Mutating an antibody Fv against a scorpion venom toxin

Target, a venom toxin from Iurida: MKYFIVLCLVSVTLAEEKSACQLHRERELAKEAIPGRLVPECEEDGSYKAMQCHSGGSRFCQCWGEDGTILTAPSTRLTACKCIREKATAEERGKHMVGVFVPDCEPDGTYLKKQCWPSTGHCWCADKDGNKVTEPTRSGVQCE

Starting Fv: VH: QVQLVQSGAEVKKPGSSVKVSCKASGGKISELVISWVRQAPGQGLEWMGGIDPIVDMTNYAQKFQGRVTITADESSAYMELSSLRSEDTAVYYCATRDTRIPSLALAYWGQGTLVTVSS VL: DIQMTQSPSTLSASVGDRVTITCRASQNIDDDLAWYQQKPGKAPNLLIYKADSLQTGVPSRFSGSGSGTEFTLTISSLQPDDLATYYCQQYYRPFTFGQGTKVEVK

Co-folded model of the target and the binder:
Amino acid sequence: MKYFIVLCLVSVTLAEEKSACQLHRERELAKEAIPGRLVPECEEDGSYKAMQCHSGGSRFCQCWGEDGTILTAPSTRLTACKCIREKATAEERGKHMVGVFVPDCEPDGTYLKKQCWPSTGHCWCADKDGNKVTEPTRSGVQCE
Amino acid sequence: QVQLVQSGAEVKKPGSSVKVSCKASGGKISELVISWVRQAPGQGLEWMGGIDPIVDMTNYAQKFQGRVTITADESSAYMELSSLRSEDTAVYYCATRDTRIPSLALAYWGQGTLVTVSS
Amino acid sequence: DIQMTQSPSTLSASVGDRVTITCRASQNIDDDLAWYQQKPGKAPNLLIYKADSLQTGVPSRFSGSGSGTEFTLTISSLQPDDLATYYCQQYYRPFTFGQGTKVEVK
């Protein structure tokens, strides 16, 4: 009796709340596979992974938002989604604010080397992950 | 915004086969999940099968298993129905989902292909 | 196979009426349900996906509700342009369509 009660309480306390992504994944896993069904992948923190790929490799992937919205069509050219996610978030904020920085992304989802913020007139060079490699300046910049 | 264009109408004899094609305007069929749906005159819609070339998956409705073959190449999807009967007289549609929504619902449809089976 | 049963098969209504079409699944399909409109001589047109989500470009007088086995399509104020046959369709386990509901405007 005591051991069973303790085991039940431990089981209840170990039954952590699942994220929207984790619940979505469970629902899709419970269904039979059919053409076009995608089982979402989740981060350890329970958010949607930014790059969602068809099973069996990284041939066709899409960029998804943190809330599970689909940001891109399927593509074999995607290598990253960080820029696309940041762009989507910035564009949404830009509906309610003026002067929001919106990053420019390559077709493969990496950052364009030259980034500019039109409302400030500043440009800088970025690496493929979006990190500034030059200081922002109004006097023009050439990027390698 | 996908546009699907299908091959023209066909008249077939019982016992023969028909192969209907579906082409995407400005895109690659090999990157689209294509379903085939038919509609007999005055009747409802009937899903026949589909293909997901991304993961090499094909699935057929039980009713058509053994008579239908769905294939695709880079430019076109194909539906072939064999051992035709008069009951196979119908308009045949290709359709695909909207890849920007989280749904398998069929957002884009071809114009339809009338196949008439008569002796 | 999952059977989809629509009700009614045919209805007549006046412009401005609220129209409700129901769809019943033979087993649970979660919210994996779509509604289509088909006008005579045309391909079907997607109205609703995921039971209650409006497809882009569809007028707001159309709405969907339900989950599990019971679903409804509602037209809040019928227009002459809504003369069509309406189909529900599940995509939970391959696809099956309801038999259709023909809407006639009086």
């Amino acid at each position: 009796m005591k051991y069973f009660i303790v085991l039940c309480l431990v089981s209840v306390t170990l039954a952590e709340e699942k994220s929207a992504c984790q619940l979505h994944r469970e629902r899709e896993l419970a269904k039979e596979a059919i053409p076009g069904r995608l089982v979402p992948e989740c981060e350890e923190d329970g958010s949607y992974k930014a790059m969602q790929c068809h099973s069996g490799g990284s041939r066709f992937c899409q960029c998804w938002g943190e809330d599970g919205t689909i940001l891109t069509a399927p593509s074999t050219r995607l290598t990253a989604c960080k820029c696309i996610r940041e762009k989507a978030t910035a564009e949404e904020r830009g509906k309610h604010m003026v002067g929001v920085f919106v990053p420019d992304c390559e077709p493969d989802g990496t950052y364009l080397k030259k980034q500019c913020w039109p409302s400030t007139g500043h440009c800088w060079c970025a690496d493929k992950d979006g990190n500034k490699v030059t200081e922002p300046t109004r006097s023009g910049v050439q990027c390698e | 915004q996908v546009q699907l264009v299908q091959s023209g109408a066909e008249v077939k004899k019982p016992g023969s086969s028909v192969k209907v094609s579906c082409k995407a305007s400005g895109g690659k069929i090999s990157e689209l999940v294509i379903s085939w749906v038919r509609q007999a005159p005055g009747q409802g819609l009937e899903w026949m099968g589909g293909i997901d070339p991304i993961v090499d998956m094909t699935n057929y409705a039980q009713k058509f298993q053994g008579r239908v073959t769905i294939t695709a190449d880079e430019s076109s999807a194909y539906m072939e129905l064999s051992s035709l009967r008069s009951e196979d007289t119908a308009v045949y549609y290709c359709a695909t989902r909207d890849t920007r929504i989280p749904s398998l619902a069929l957002a884009y449809w071809g114009q339809g292909t009338l196949v008439t089976v008569s002796s | 196979d999952i059977q989809m049963t629509q009700s009614p098969s045919t209805l007549s209504a006046s412009v401005g009426d609220r129209v409700t079409i129901t769809c019943r699944a033979s087993q649970n399909i979660d919210d994996d349900l779509a509604w289509y409109q088909q006008k005579p001589g045309k391909a079907p047109n997607l109205l609703i996906y995921k039971a209650d989500s409006l497809q882009t470009g569809v007028p707001s007088r159309f709405s969907g509700s339900g989950s599990g086995t019971e679903f409804t399509l509602t037209i809040s104020s019928l227009q002459p342009d809504d003369l069509a046959t309406y189909y529900c369709q599940q995509y939970y386990r391959p696809f099956t369509f309801g038999q259709g509901t023909k809407v006639e405007v009086k």

The site is mostly loops. Toxin Lys31 to Arg37 offers charged side chains, a hydrophobic Ile34 and Pro35, and accessible backbone. The rest includes His54, Phe60, Gln62, Trp64 and the stretch from Gly68 to Thr76.

All structures, and all judgments of whether binding rises, falls or holds, are computed rather than measured. Numbering is sequential along each chain. Antibody residues are marked VH or VL, and unmarked residues are the toxin's. Each variant is compared with the parent sequence, the best design so far.

1. There is reason to expect that VH Asn59His/VL Tyr92Arg makes binding weaker. In the parent sequence, VH Asn59 rests on Pro35, while VL Tyr92 lies against Lys31 and hydrogen-bonds through its backbone to Arg37. Arginine beside Lys31 may be repelled, but the variant has no reliable structure to confirm this.

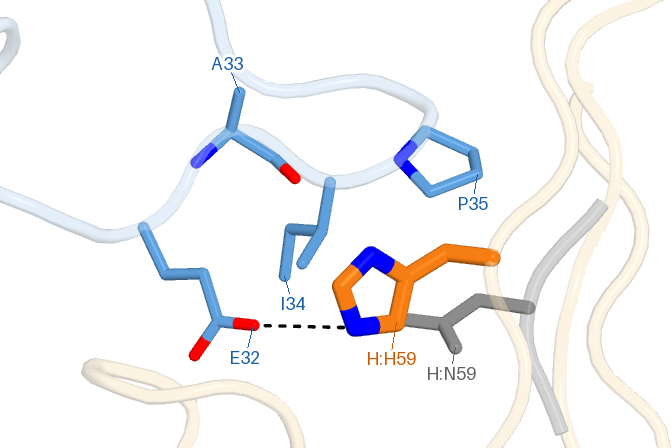
VH Asn59His (old side chain gray, new orange) near toxin Glu32 to Pro35 (blue). Throughout, dashed lines are the polar contacts of just the one model drawn; only those that persist from model to model count as bonds in the text.

2. Our model estimates that VH Met57Ile/VH Ile101Phe greatly diminishes binding. VH Met57 normally spans Ala33, Ile34 and Pro35, whereas VH Ile101 only grazes Ile70. Branched isoleucine may follow the loop less well than flexible methionine, though the variant cannot be placed confidently.

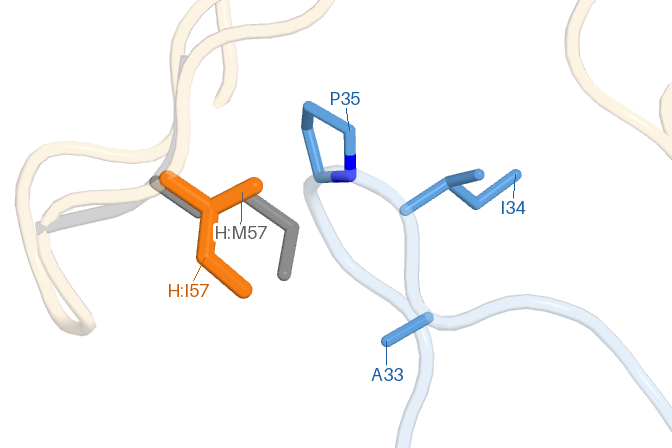
VH Met57Ile with toxin Ala33, Ile34 and Pro35.

3. VH Gly50Asn/VL Pro94Thr is expected to weaken binding. VH Gly50 sits at the edge of Pro35, and VL Pro94 presses on Ile34. Adding a side chain at the glycine could crowd this loop, but the new geometry is uncertain.

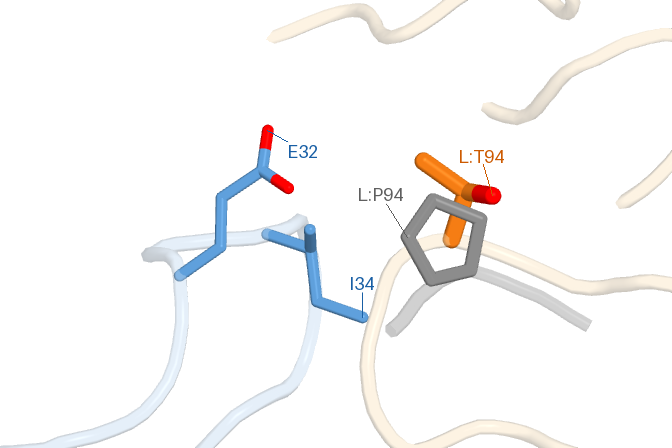
VL Pro94Thr with toxin Glu32 and Ile34.

4. There is reason to expect that VH Asp52Lys/VL Asp32Glu/VL Phe95Trp makes binding much weaker. The mutations put at risk VH Asp52's hydrogen bond to the Gly36 backbone and VL Asp32's salt bridge with Lys31, and add bulk near Ile34. No dependable complex emerges to separate these effects.

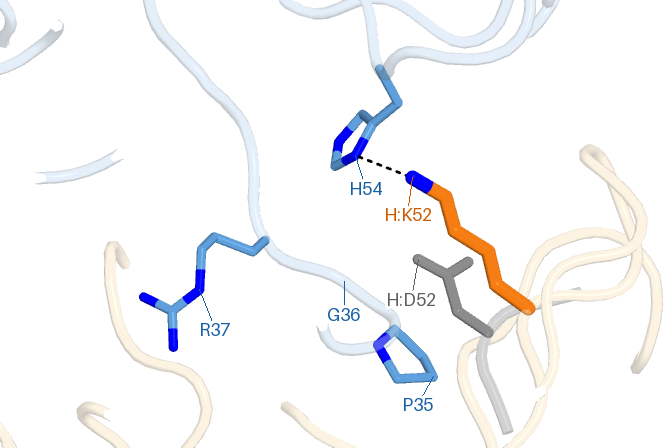
VH Asp52Lys with toxin Pro35, Gly36, Arg37 and His54.

5. Our model estimates that VH Val55Gln/VH Asn59Ser hardly changes binding. VH Gln55 trades faint contact with His54 and Ser55 for a hydrogen bond to the Arg37 backbone, and VH Ser59 still meets Pro35. VH Arg97 gains a bond to the Gly36 backbone. The new bonds may only repay the cost of displacing water, and the parent sequence stays.

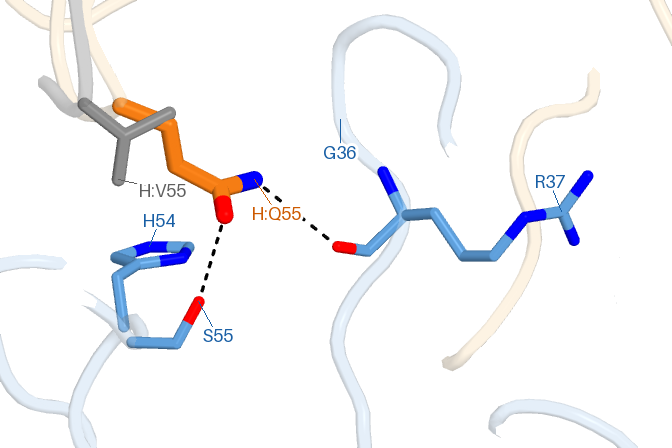
VH Val55Gln with toxin Arg37, His54 and Ser55.

6. VH Thr58Ile/VH Thr99Met/VH Pro102Gln is expected to improve binding. Where proline only brushes Ile70, VH Gln102 lies against Trp64 and Ile70 and hydrogen-bonds to the Gly68 backbone. VH Met99 keeps threonine's backbone bond to Gln62 and its contact with Pro74, VH Ile58 makes no lasting contact, and VH Arg97 gains the Gly36 backbone bond. Glutamine's reach and amide plausibly help, although no mutation is isolated. All three are carried forward.

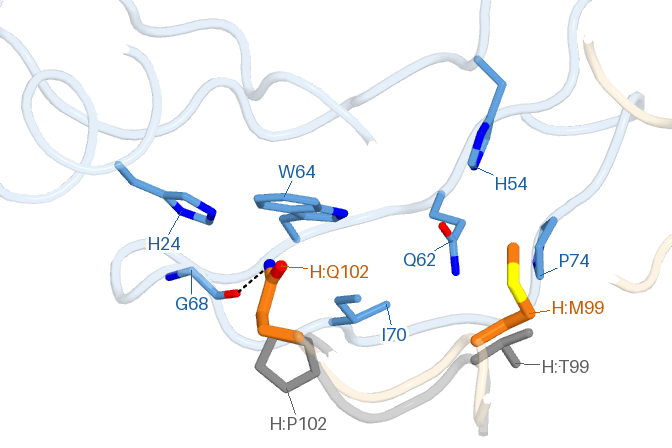
VH Thr99Met/VH Pro102Gln with toxin Gln62, Trp64, Gly68, Ile70 and Pro74.

7. There is reason to expect that VH Arg100His/VL Arg93Lys makes binding neither stronger nor weaker. VH His100 covers Thr72 and Ala73 as arginine does, adding a hydrogen bond to the Ala73 backbone, and VL Lys93 remains marginal to Glu32. Both seem to fill the old roles, and neither is kept.

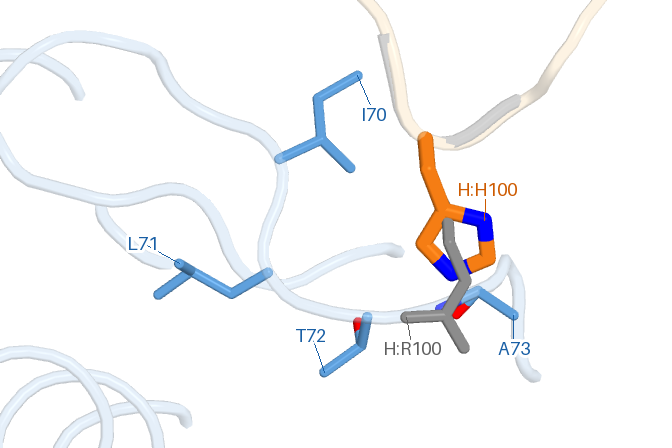
VH Arg100His with toxin Ile70 to Ala73.

8. Our model estimates that VH Asp52Val/VH Ile101Leu boosts binding. VH Val52 stays on Pro35 but gives up the Gly36 hydrogen bond, while VH Leu101 still only skims Ile70. VH Ile54 shifts from His54 to Thr76, and VH Met99 picks up His54. A nonpolar group may suit the proline ring better than a partly buried charge. Both mutations join the parent sequence.

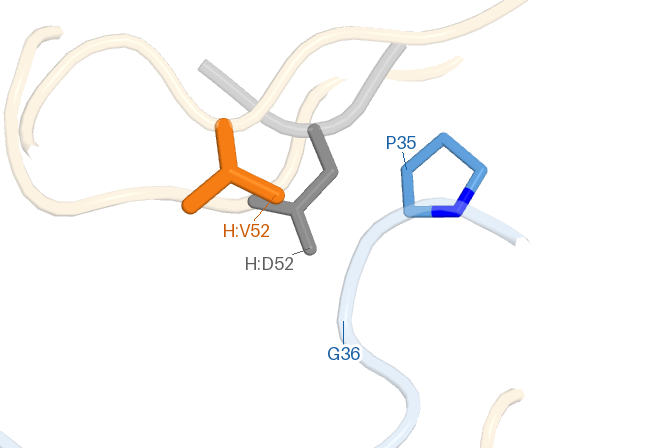
VH Asp52Val with toxin Pro35 and Gly36.

9. VH Asn59Thr/VH Leu101Pro is expected to weaken binding sharply. The mutated positions keep their contacts, but neighboring VH Gln102 loses Ile70 and the Gly68 bond, meeting His24 instead. Proline's constrained backbone may reshape CDR-H3, although the threonine could contribute.

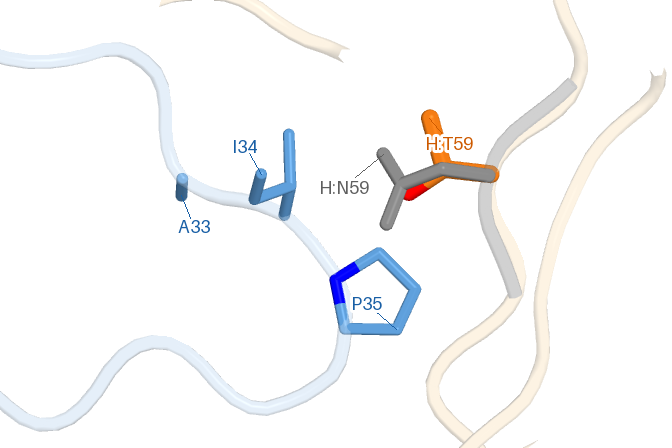
VH Asn59Thr with toxin Ala33, Ile34 and Pro35.

10. There is reason to expect that VH Met99Phe/VL Tyr91Trp leaves binding about level. VH Phe99 exchanges His54 for Thr72 and Ala73 while retaining Pro74. The two positions still hydrogen-bond to Gln62 and Arg37, respectively, through their own backbones, which may explain the tolerance. The parent sequence is unchanged.

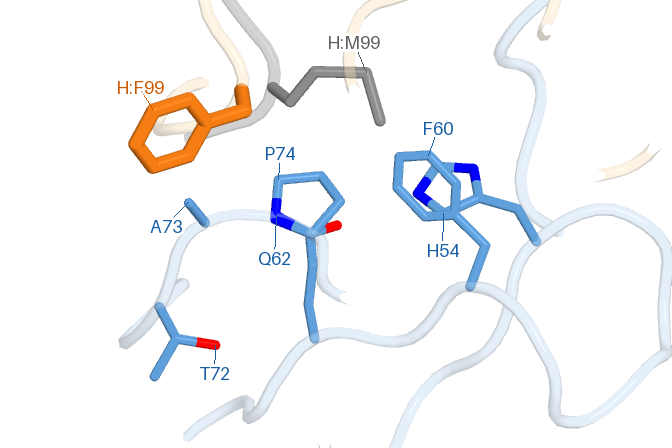
VH Met99Phe with toxin His54, Gln62 and Thr72 to Pro74.

11. Our model estimates that VH Glu31Pro/VH Ile51Val makes little difference to binding. VH Pro31 touches Phe60 more lightly than glutamate does, and VH Val51 stays peripheral to Pro35. Close packing by VH Glu31 thus appears dispensable, but the variant is not adopted.

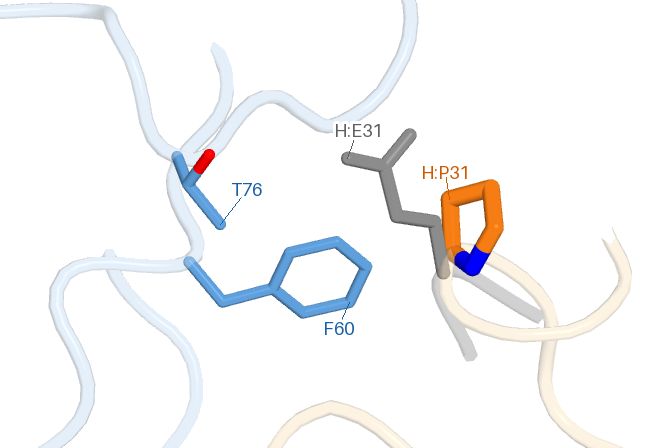
VH Glu31Pro with toxin Phe60 and Thr76.

12. VH Met99Thr/VH Gln102Pro is expected to weaken binding. VH Thr99 no longer reaches His54, and VH Pro102 holds Ile70 but loses Trp64 and the Gly68 bond. Because this reverses variant 6 except for VH Ile58, it supports the longer side chains as a pair without dividing the credit.

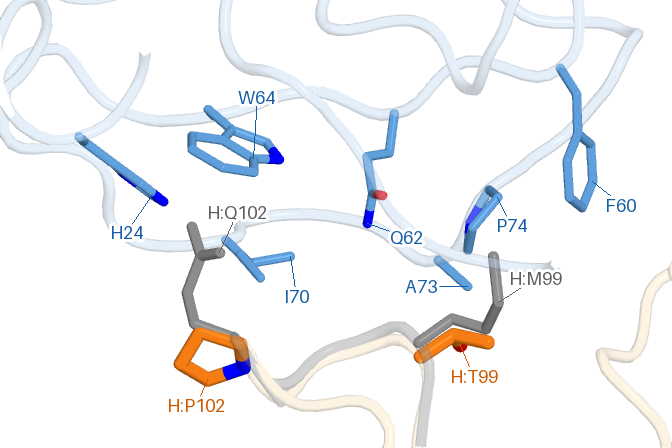
VH Met99Thr/VH Gln102Pro with toxin Gln62, Trp64, Ile70 and Pro74.

13. There is reason to expect that VH Leu104Trp/VL Phe95Trp makes binding far weaker. In the parent sequence, VH Leu104 fits against Ile34, Gly36 and Arg37, and VL Phe95 also meets Ile34. Two tryptophans may overfill this shared space, though no trustworthy arrangement is found.

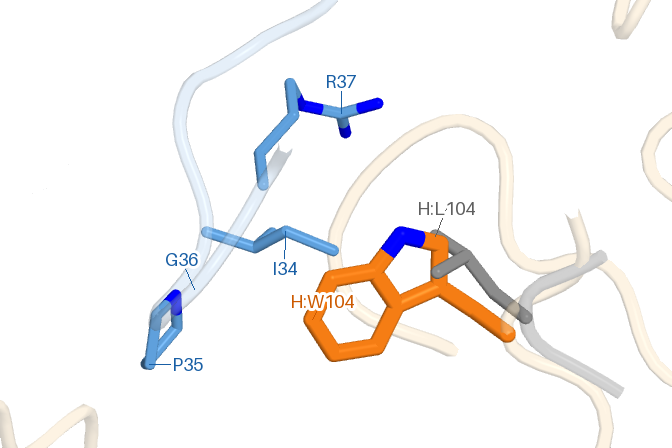
VH Leu104Trp with toxin Ile34 to Arg37.

14. Our model estimates that VH Arg100Tyr/VL Phe95Leu does not appreciably change binding. VH Tyr100 adds contact with Ile70 and bonds to the backbone of Ala73 instead of Leu71, while the smaller VL Leu95 loosens from Ile34. Gain and loss may cancel, and the parent sequence stands.

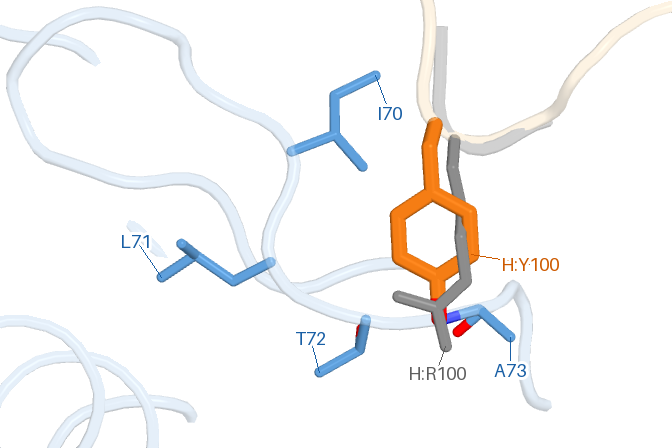
VH Arg100Tyr with toxin Ile70 to Ala73.

15. VH Val33Ala/VH Leu101Phe is expected to reduce binding. VH Ala33 loses valine's hold on Pro35 and Gly36, and VH Phe101 still only grazes Ile70. VH Met57 also slips off Ala33 and Ile34, and VH Gln102 loses its Gly68 bond. Alanine may be too short to support the toxin loop, though the phenylalanine could share responsibility.

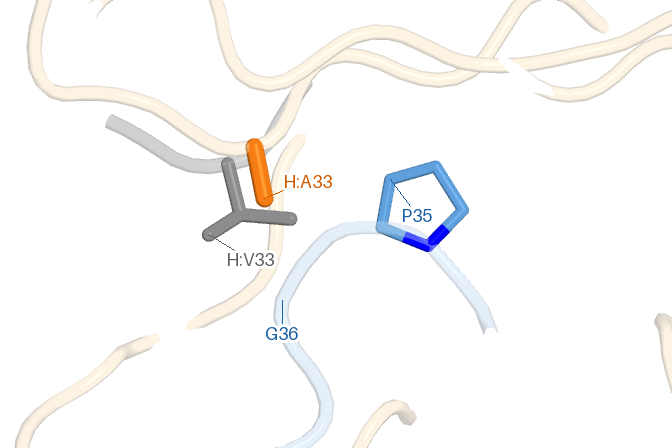
VH Val33Ala with toxin Pro35 and Gly36.

16. There is reason to expect that VH Gln102Ser/VH Leu104Arg/VL Arg93Lys makes binding much weaker. The complex is too uncertain to read. Serine probably lacks glutamine's reach to Trp64 and Gly68, and VH Arg104 would bring positive charge beside Arg37. VL Arg93 forms a salt bridge with Glu32 in this parent sequence, although lysine appears tolerated in variant 7.

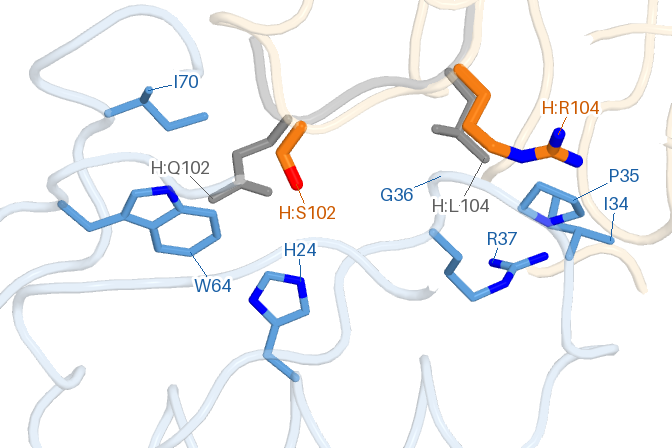
VH Gln102Ser/VH Leu104Arg with toxin Ile34 to Arg37, Trp64 and Ile70.

17. Our model estimates that VH Val52Leu/VL Pro94Ser boosts binding. VH Leu52 contacts His54 in place of Pro35, and VL Ser94 replaces proline's packing against Ile34 with a hydrogen bond from its own backbone to Glu32. VH Val33 loses Gly36. Leucine's extra length and the backbone NH freed by removing proline may each help. Both mutations are kept.

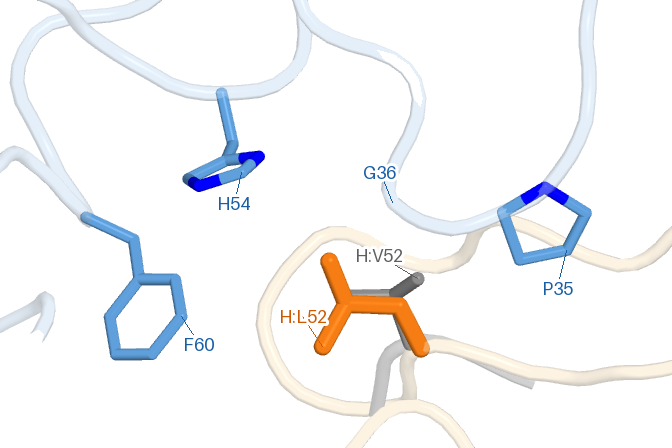
VH Val52Leu with toxin Pro35, Gly36, His54 and Phe60.

Variant 17 is the best overall, with a confidently modelled interface and far better predicted binding than the start. It carries VH Asp52Leu/Thr58Ile/Thr99Met/Ile101Leu/Pro102Gln and VL Pro94Ser.

Final Fv: VH: QVQLVQSGAEVKKPGSSVKVSCKASGGKISELVISWVRQAPGQGLEWMGGILPIVDMINYAQKFQGRVTITADESSAYMELSSLRSEDTAVYYCATRDMRLQSLALAYWGQGTLVTVSS VL: DIQMTQSPSTLSASVGDRVTITCRASQNIDDDLAWYQQKPGKAPNLLIYKADSLQTGVPSRFSGSGSGTEFTLTISSLQPDDLATYYCQQYYRSFTFGQGTKVEVK

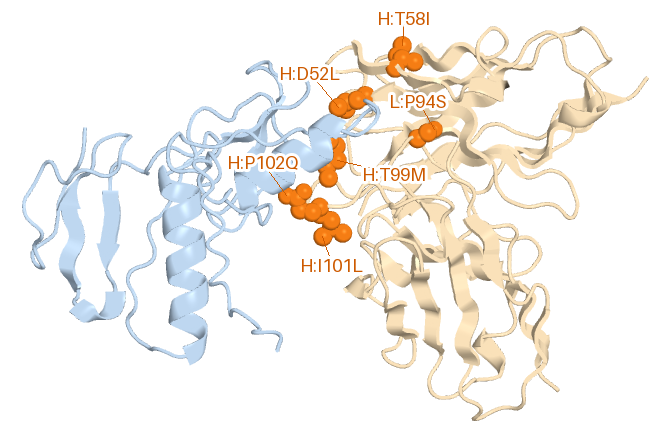
The final complex, with the toxin pale blue, the Fv pale orange and side chains that differ from the start as orange spheres.

Against this toxin, the predictions favor moderately sized hydrophobic side chains around Ala33 to Arg37, supplied by VH Val33, VH Met57, VH Leu104 and VL Phe95. Polar contacts border them: VL Asp32 pairs with Lys31, VH Arg97 bonds to Gly36, the backbones of VL Tyr91 and VL Tyr92 engage Arg37, and that of VL Ser94 engages Glu32. Elsewhere they favor aliphatic VH Leu52 near His54, methionine or phenylalanine at VH 99 over Pro74, and VH Gln102 reaching Trp64, Ile70 and Gly68.

They disfavor variants with tryptophan at VH 104 or VL 95, positive charge at VH 52, VH 104 or VL 92, alanine at VH 33, isoleucine at VH 57, proline or phenylalanine at VH 101, or a short side chain at VH 102. Since every variant combines mutations, these preferences at single positions remain inferences.